Recognition of a Bacillus MarR family regulator by an antibody Fv

An aspartate on a helix of the target, a MarR family transcriptional regulator from Bacillus, is held by the backbone of the starting antibody's heavy-chain loops. Along the same helix lie exposed leucines and arginines, which place a nonpolar patch beside a positively charged one.

Target: MENKKSIEFLSDYSWKGKDREQIIQEMELEDYEQKYLDQAMQELVAEGKYTGYHLDRRILLLIDMHEDEDDFDEDDVVYIR

Starting design: VH: QVQLQESGPGLVKPSETLSLTCTVSGFSMKGAFWHWVRQAPGKGLEWLGVILAGGHKFYNTPFTSRLTISVDTSKNQFSLKLSSVTAADTAVYYCAREASDTIDHWGQGTLVTVSS VL: EIVLTQSPDFQSVTPKEKVTITCRASQSVDDSLHWYQQKPDQSPKLLIKHASQSVSGIPSRFSGSGSGTDFTLTINSLEAEDAATYYCQQDGSLPLTFGQGTKLEIK

Predicted complex (target, then binder):
Amino acid sequence: MENKKSIEFLSDYSWKGKDREQIIQEMELEDYEQKYLDQAMQELVAEGKYTGYHLDRRILLLIDMHEDEDDFDEDDVVYIR
Amino acid sequence: QVQLQESGPGLVKPSETLSLTCTVSGFSMKGAFWHWVRQAPGKGLEWLGVILAGGHKFYNTPFTSRLTISVDTSKNQFSLKLSSVTAADTAVYYCAREASDTIDHWGQGTLVTVSS
Amino acid sequence: EIVLTQSPDFQSVTPKEKVTITCRASQSVDDSLHWYQQKPDQSPKLLIKHASQSVSGIPSRFSGSGSGTDFTLTINSLEAEDAATYYCQQDGSLPLTFGQGTKLEIK
Repeated sequence: MENKKSIEFLSDYSWKGKDREQIIQEMELEDYEQKYLDQAMQELVAEGKYTGYHLDRRILLLIDMHEDEDDFDEDDVVYIR
Repeated sequence: QVQLQESGPGLVKPSETLSLTCTVSGFSMKGAFWHWVRQAPGKGLEWLGVILAGGHKFYNTPFTSRLTISVDTSKNQFSLKLSSVTAADTAVYYCAREASDTIDHWGQGTLVTVSS
Repeated sequence: EIVLTQSPDFQSVTPKEKVTITCRASQSVDDSLHWYQQKPDQSPKLLIKHASQSVSGIPSRFSGSGSGTDFTLTINSLEAEDAATYYCQQDGSLPLTFGQGTKLEIK
């Protein structure tokens, strides 16, 4: 049992119709991920994408776009999955 | 125009490290996924891994012990190192950009031959 | 790992004819499937994204359909320059995977 956000879980998970707090709990999102959750959800709804995989990737993309503005602890950053 | 260009040695000895660099022009590296994909002669495409400008990375499982992908945003480059190579690692290596959830730009590819 | 199986592996076709290439995924990828064209000694070129969405600069004779596990690339009126190998690719899950390829030749 290695990663709570395994690819299998993320691919099978659907957040369609779920609110922010349910998604945070079920995907076990960390604080640095939660910062971008609302924007990620808004963009993905417009694209019709509701898997945990798409959400996780969109959050990483948003973190990457704004990393110089965010003072992340390196322990909170996922380098390899 | 947008260009991705692979560079590095085309011949690598068995057990040594394959090292390639992709130089990106026409795009900021932020906000995109930067991929390495290879194609053995006469074979299909094989995904190796991906990196974001901030250093987040994912490797294909068979390569996790041998593969290192890195990025240098000041040079607009990202790199591949594959250690302990064998003849099975002979392939054309492509770098590629993913934007809007699709890989939409590919480098020309560079052939790397692993031979004694 | 999601395996993509293309059919056929090879097809020899006459210009102006309609060509259909299929891709079957071992598990659902929803619409996260893309099609690429690769000519000899060239890099892949994106043709269709997200199962059925057009790509700027790609001739309208190329179209895609499907969702879930069964996908189709269609070339409505084959041109001589369409001789190439075609790959489907999924990004619904990691690792990213490609089909084995379909080679089209002109009769």

Numbering runs sequentially along each chain and follows no antibody scheme. Binder residues carry VH or VL, and all others belong to the target. The aspartate, D64, hydrogen bonds to the backbone of VH G31, VH A53 and VH G54. VH F33, VH L52 and VH F58 cover the L60 and L61 patch, while VH E98 pairs with R57 and VH D101 with K49 and R58. However plausible they look, all structures and binding effects here are predicted, not measured.

Round 1. The edit VH G55L replaces a CDR-H2 glycine that has no lasting contact with the target. When it is introduced into the starting design, predicted binding declines, and it is dropped. The variant cannot be placed reliably, so contacts offer no explanation. Glycine may permit a turn that positions the neighbouring backbone against D64.

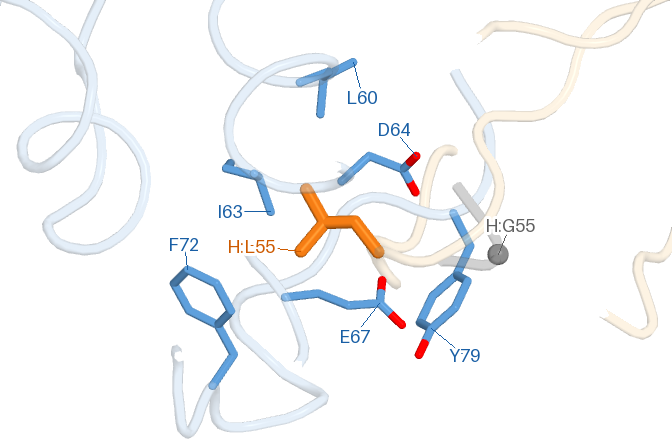
VH G55L is overlaid on the earlier pose near L60, I63 and D64, with the old residue gray, the new one orange and the target's residues blue. Here and below, any dashes link polar atoms that lie close in one sampled model; only those that persist from model to model count as bonds in the text.

Round 2. VL S93D alters a CDR-L3 serine that hydrogen bonds to S11. The variant is predicted to be affinity-preserving, and serine stays. Aspartate keeps the bond and also rests against S11, but its charge finds no complementary partner.

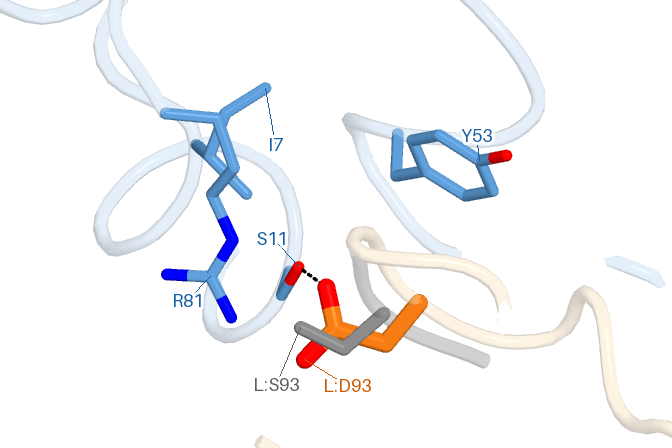
VL S93D is shown with I7, S11 and Y53.

Round 3. VL G92F puts a ring on a CDR-L3 glycine that only grazes S11 and Y53. With it installed, the Fv is expected to be an equivalent binder, and the edit is not kept. The ring lies against T51 and H54, but the hydrogen bonds from VL S32 to H54 and VL S93 to S11 disappear. Gain and loss may cancel.

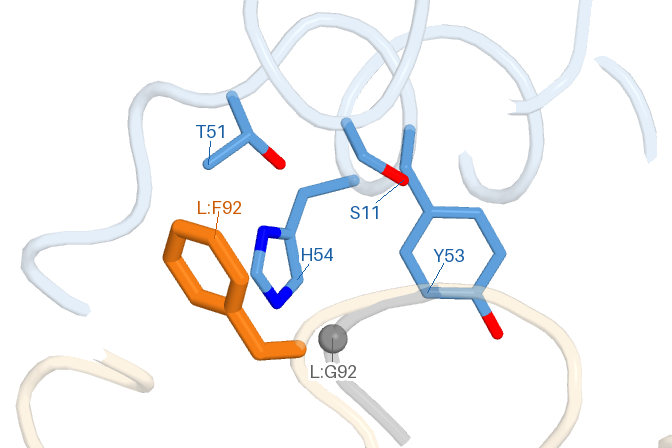
VL G92F is shown with S11, T51, Y53 and H54.

Round 4. VH H56R changes a CDR-H2 histidine lying against L60 and V77. When it is introduced, modelled binding improves, and the variant becomes the working design. Arginine keeps L60 and trades V77 for F72. Elsewhere VH K30 meets M65, VH W47 meets I80, and VH K57 gains a backbone hydrogen bond with V78. The longer, more flexible side chain may let the target's C-terminal loop settle against VH.

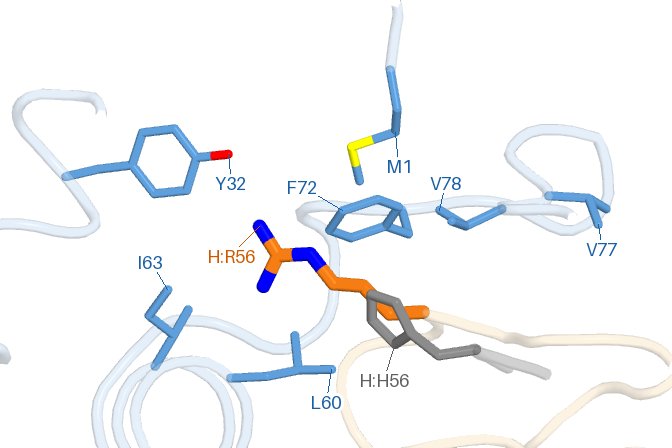
VH H56R is shown with L60, F72, V77 and V78.

Round 5. VH S100R lengthens a CDR-H3 serine that has no consistent partner. The variant is computed to be affinity-enhancing and is carried forward. Arginine forms a salt bridge with E43 and lies along R58 and L61. These gains apparently outweigh both repulsion from R58 and the loss of packing between VH W47 and I80, VH L52 and L61, and VH R56 and L60.

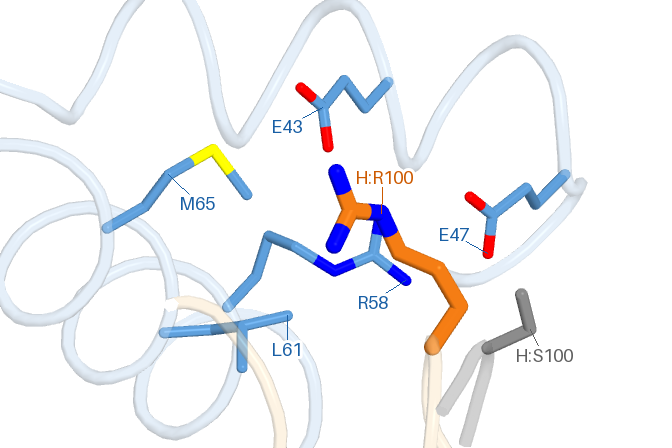
VH S100R is shown with E43, R58 and L61.

Round 6. VH G31L+R100E changes the CDR-H1 glycine bonded to D64 and reverses the charge facing E43. With both installed, the Fv is predicted to be a far inferior binder, and neither is kept. VH L31 touches M65, VH E100 finds no partner, and the binder shifts, losing hydrogen bonds to D64, E67 and E69. Crowding near D64 and repulsion from E43 are both plausible, but their shares cannot be separated.

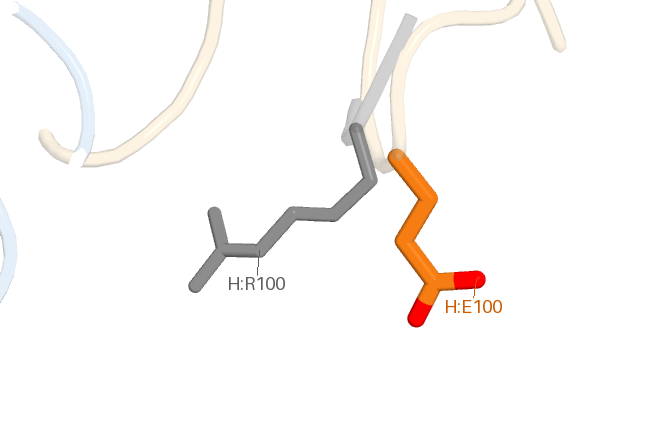
VH R100E is shown with the earlier binder overlaid on the new pose and no target residue near enough to draw.

Round 7. VL G92Y replaces a glycine whose backbone now hydrogen bonds to S11. When it enters the working design, predicted binding declines, so glycine remains. Tyrosine rests on T51 and H54, and VH R56 regains L60, but the bond to S11 is gone. The added packing seems a poor exchange for the close backbone approach that glycine allows.

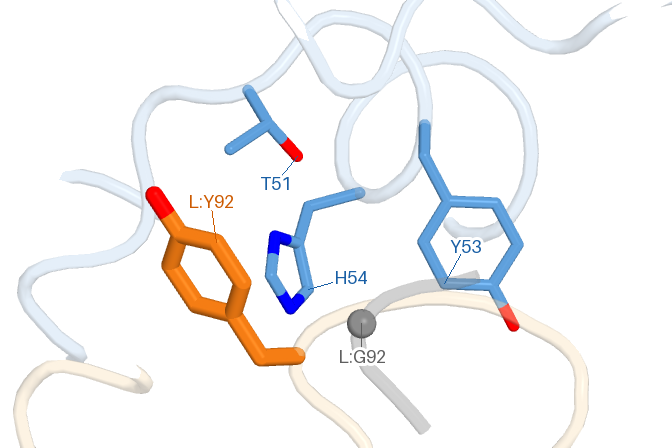
VL G92Y is shown with T51, Y53 and H54.

Round 8. VH A53H+K57V alters a CDR-H2 alanine whose backbone bonds to D64 and a lysine that leans on V77. The variant is modelled as strongly affinity-lowering and is discarded. Histidine presses on D64 in place of the hydrogen bond, and valine makes no lasting contact. The binder moves, taking VH R56 away from F72 and near the like-charged K5. Bulk beside D64 is a possible cause, though neither edit is tested alone.

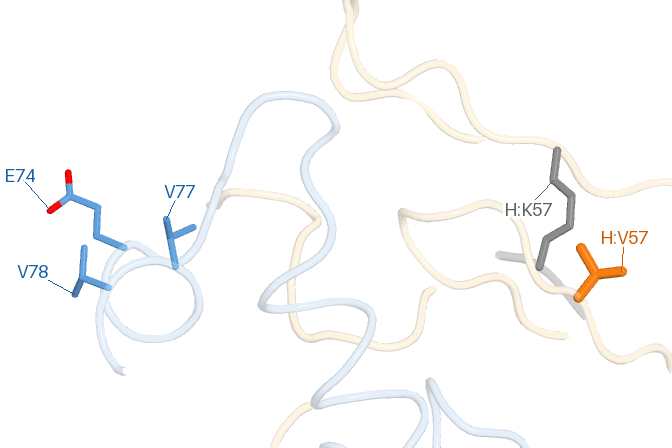
VH K57V is shown with E74, V77 and V78.

Round 9. VL G92F returns, this time replacing a glycine bonded through its backbone to S11. With it installed, the Fv is expected to be an inferior binder, and the working design stands. The ring reaches only T51, the S11 bond goes, and VH D101 loses a salt bridge with R57. An edit that is neutral in round 3 now carries a cost, perhaps because glycine contributes more in this background.

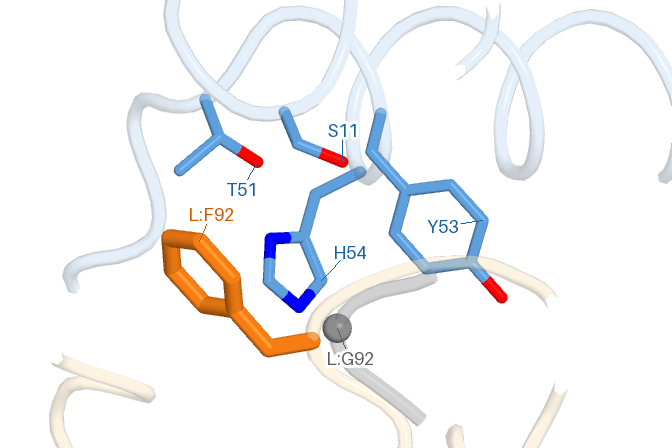
VL G92F is shown among S11, T51, Y53 and H54.

Round 10. VH K30Y + VL S93V replaces a lysine that touches M65 and bonds to the E67 backbone, along with a serine now only skimming I7, S11 and Y53. When the pair is introduced, computed binding declines, and both are dropped. Tyrosine lies on D64 and valine on I7 and S11, while the E67 bond and the bond from framework residue VH T73 to E69 vanish. Trading polar contacts for packing may be costly, but either edit could be responsible.

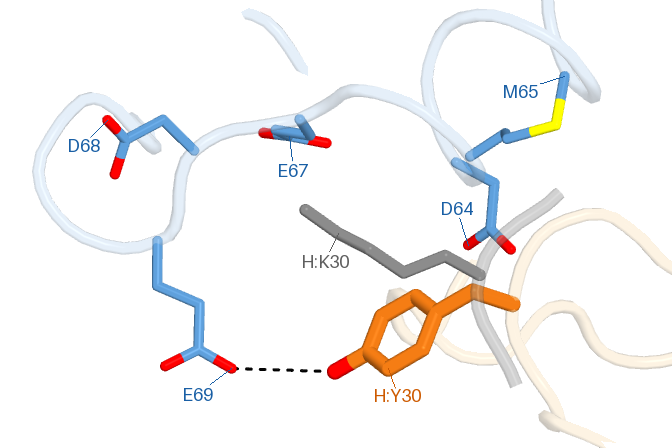
VH K30Y is shown with D64, M65, E67 and E69.

Round 11. VL L94Q changes a CDR-L3 leucine seated against I7 and Y53. The variant is predicted to be affinity-enhancing and becomes the working design. Glutamine keeps both contacts and adds I80, so its longer reach may be what helps. The bond from VH T73 to E69 is lost here too, which suggests that it is dispensable.

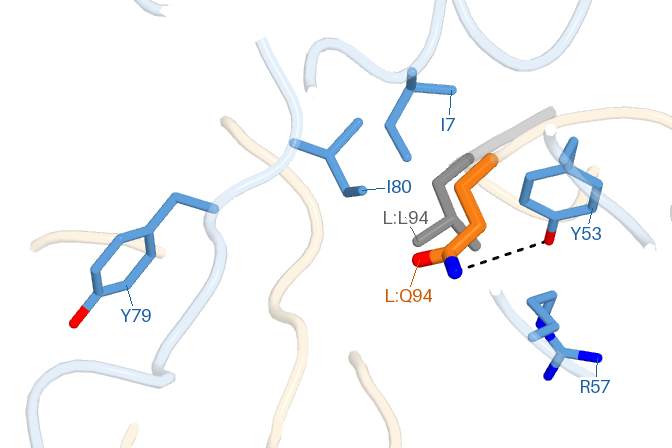
VL L94Q is shown with I7, Y53 and I80.

Round 12. VH G31Y places an aromatic ring on the glycine whose backbone bonds to D64. With it installed, the Fv is modelled as a far inferior binder, and glycine is retained. No dependable binding arrangement emerges. Taken with round 6, this suggests little room for a large side chain here.

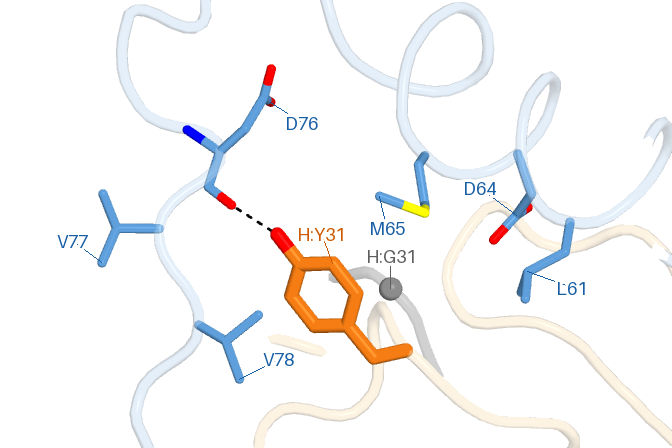
VH G31Y is shown with L61, D64 and M65.

Round 13. VL L96V shortens a CDR-L3 leucine that just brushes Y53. When it is introduced, predicted binding holds steady, and leucine stays. Valine has no persistent contact, as might be expected of a position that contributes little.

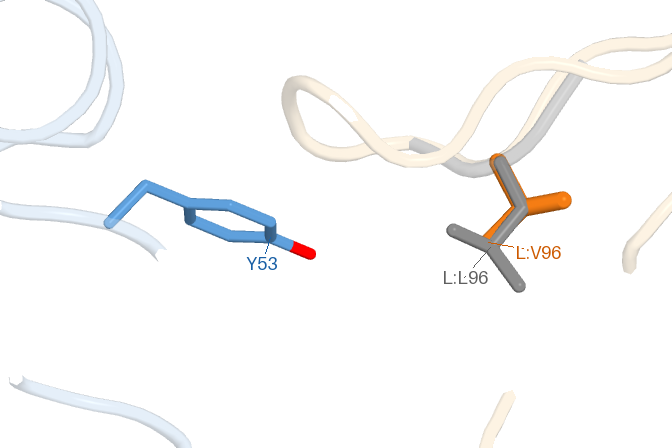
VL L96V is shown with Y53.

Round 14. VL H50D+D91I alters a CDR-L2 histidine at the fringe of K49 and a CDR-L3 aspartate whose backbone bonds to H54. The variant is computed to be affinity-enhancing, and both edits are kept. VL D50 forms a salt bridge with K49, while VL I91 retains the H54 bond and lies against R57. The bonds from VH T73 to E69 and VL G92 to S11 return. In effect an acid moves to where it has a partner and nonpolar surface takes its place, although neither edit can be credited alone.

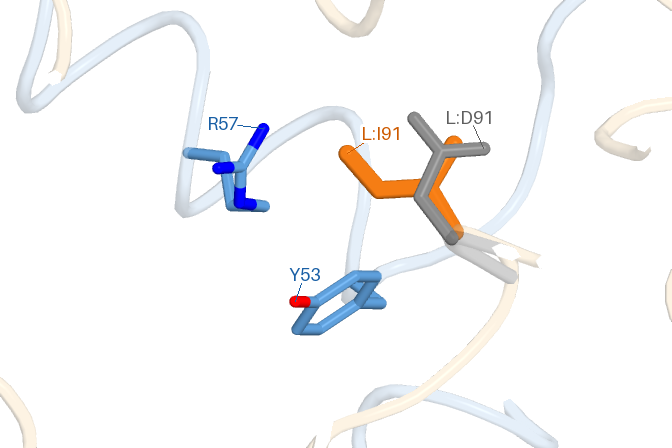
VL D91I is shown with Y53 and R57.

Round 15. VH G31N gives the glycine bonded to D64 a small polar side chain. With it installed, the Fv is expected to be an equivalent binder, and the working design is unchanged. Asparagine touches M65 in place of the D64 bond, and VH R56 gains a salt bridge with E67. This backbone bond thus seems replaceable, which points to bulk or hydrophobicity as the likelier trouble with the other residues tried here.

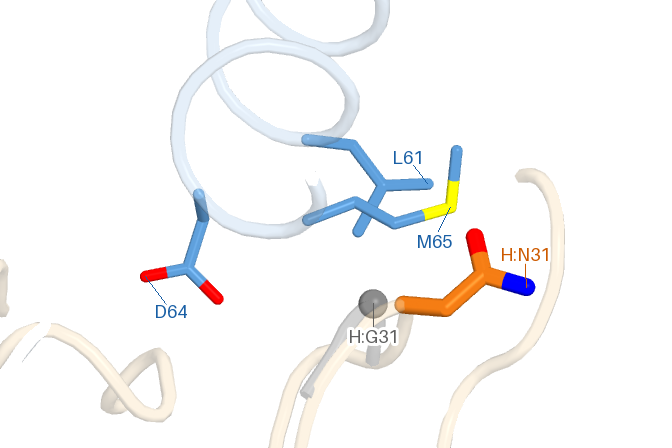
VH G31N is shown with L61, D64 and M65.

Round 16. VH Y59F removes the hydroxyl from a CDR-H2 tyrosine in glancing contact with V78 and I80. When it is introduced, modelled binding holds steady, and tyrosine stays. Phenylalanine still skims I80, and VH R56 gains a hydrogen bond to Y32. The hydroxyl appears to matter little.

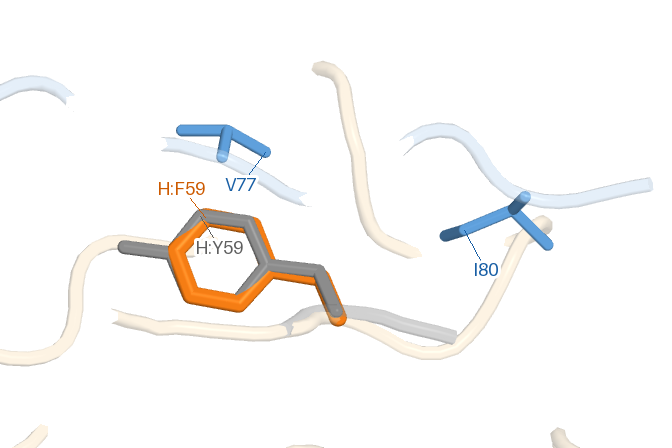
VH Y59F is shown with V77 and I80.

The best design overall is that of round 14, carrying VH H56R+S100R and VL H50D+D91I+L94Q. It is predicted to bind far better than the starting design, and its interface is modelled with confidence.

Final design: VH: QVQLQESGPGLVKPSETLSLTCTVSGFSMKGAFWHWVRQAPGKGLEWLGVILAGGRKFYNTPFTSRLTISVDTSKNQFSLKLSSVTAADTAVYYCAREARDTIDHWGQGTLVTVSS VL: EIVLTQSPDFQSVTPKEKVTITCRASQSVDDSLHWYQQKPDQSPKLLIKDASQSVSGIPSRFSGSGSGTDFTLTINSLEAEDAATYYCQQIGSQPLTFGQGTKLEIK

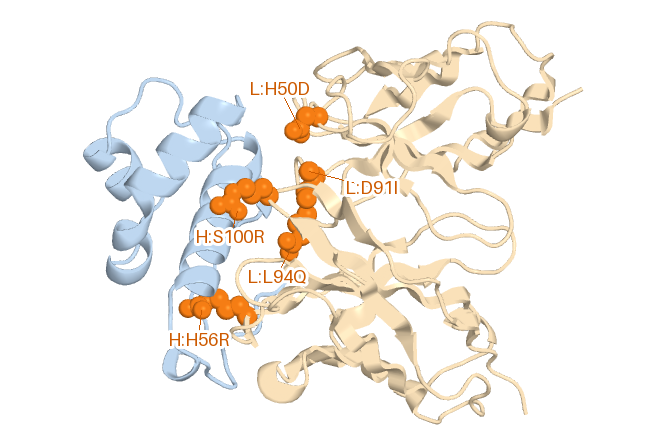
The whole final complex is shown with the target pale blue, the binder pale orange and the side chains that differ from the start as orange spheres.

Against this target, the predictions favor compact residues at VH 31, 53 and 54, whose backbones hold D64, and aromatic rings at VH 33 and 58 over R57, L61 and L60. They favor acids at VH 98, VH 101 and VL 50 facing the basic cluster of K49, R57 and R58, with the VL 50 acid supported only alongside a nonpolar VL 91. Long side chains suit the surrounding positions: arginine at VH 100 reaches E43, arginine at VH 56 lies by L60, and glutamine at VL 94 spans I7, Y53 and I80.

The predictions disfavor bulk at VH 31, leucine at VH 55, and aromatic rings at VL 92 once that backbone engages S11. Glutamate at VH 100, VH A53H+K57V and VH K30Y + VL S93V also look best avoided, though that evidence comes only from paired edits.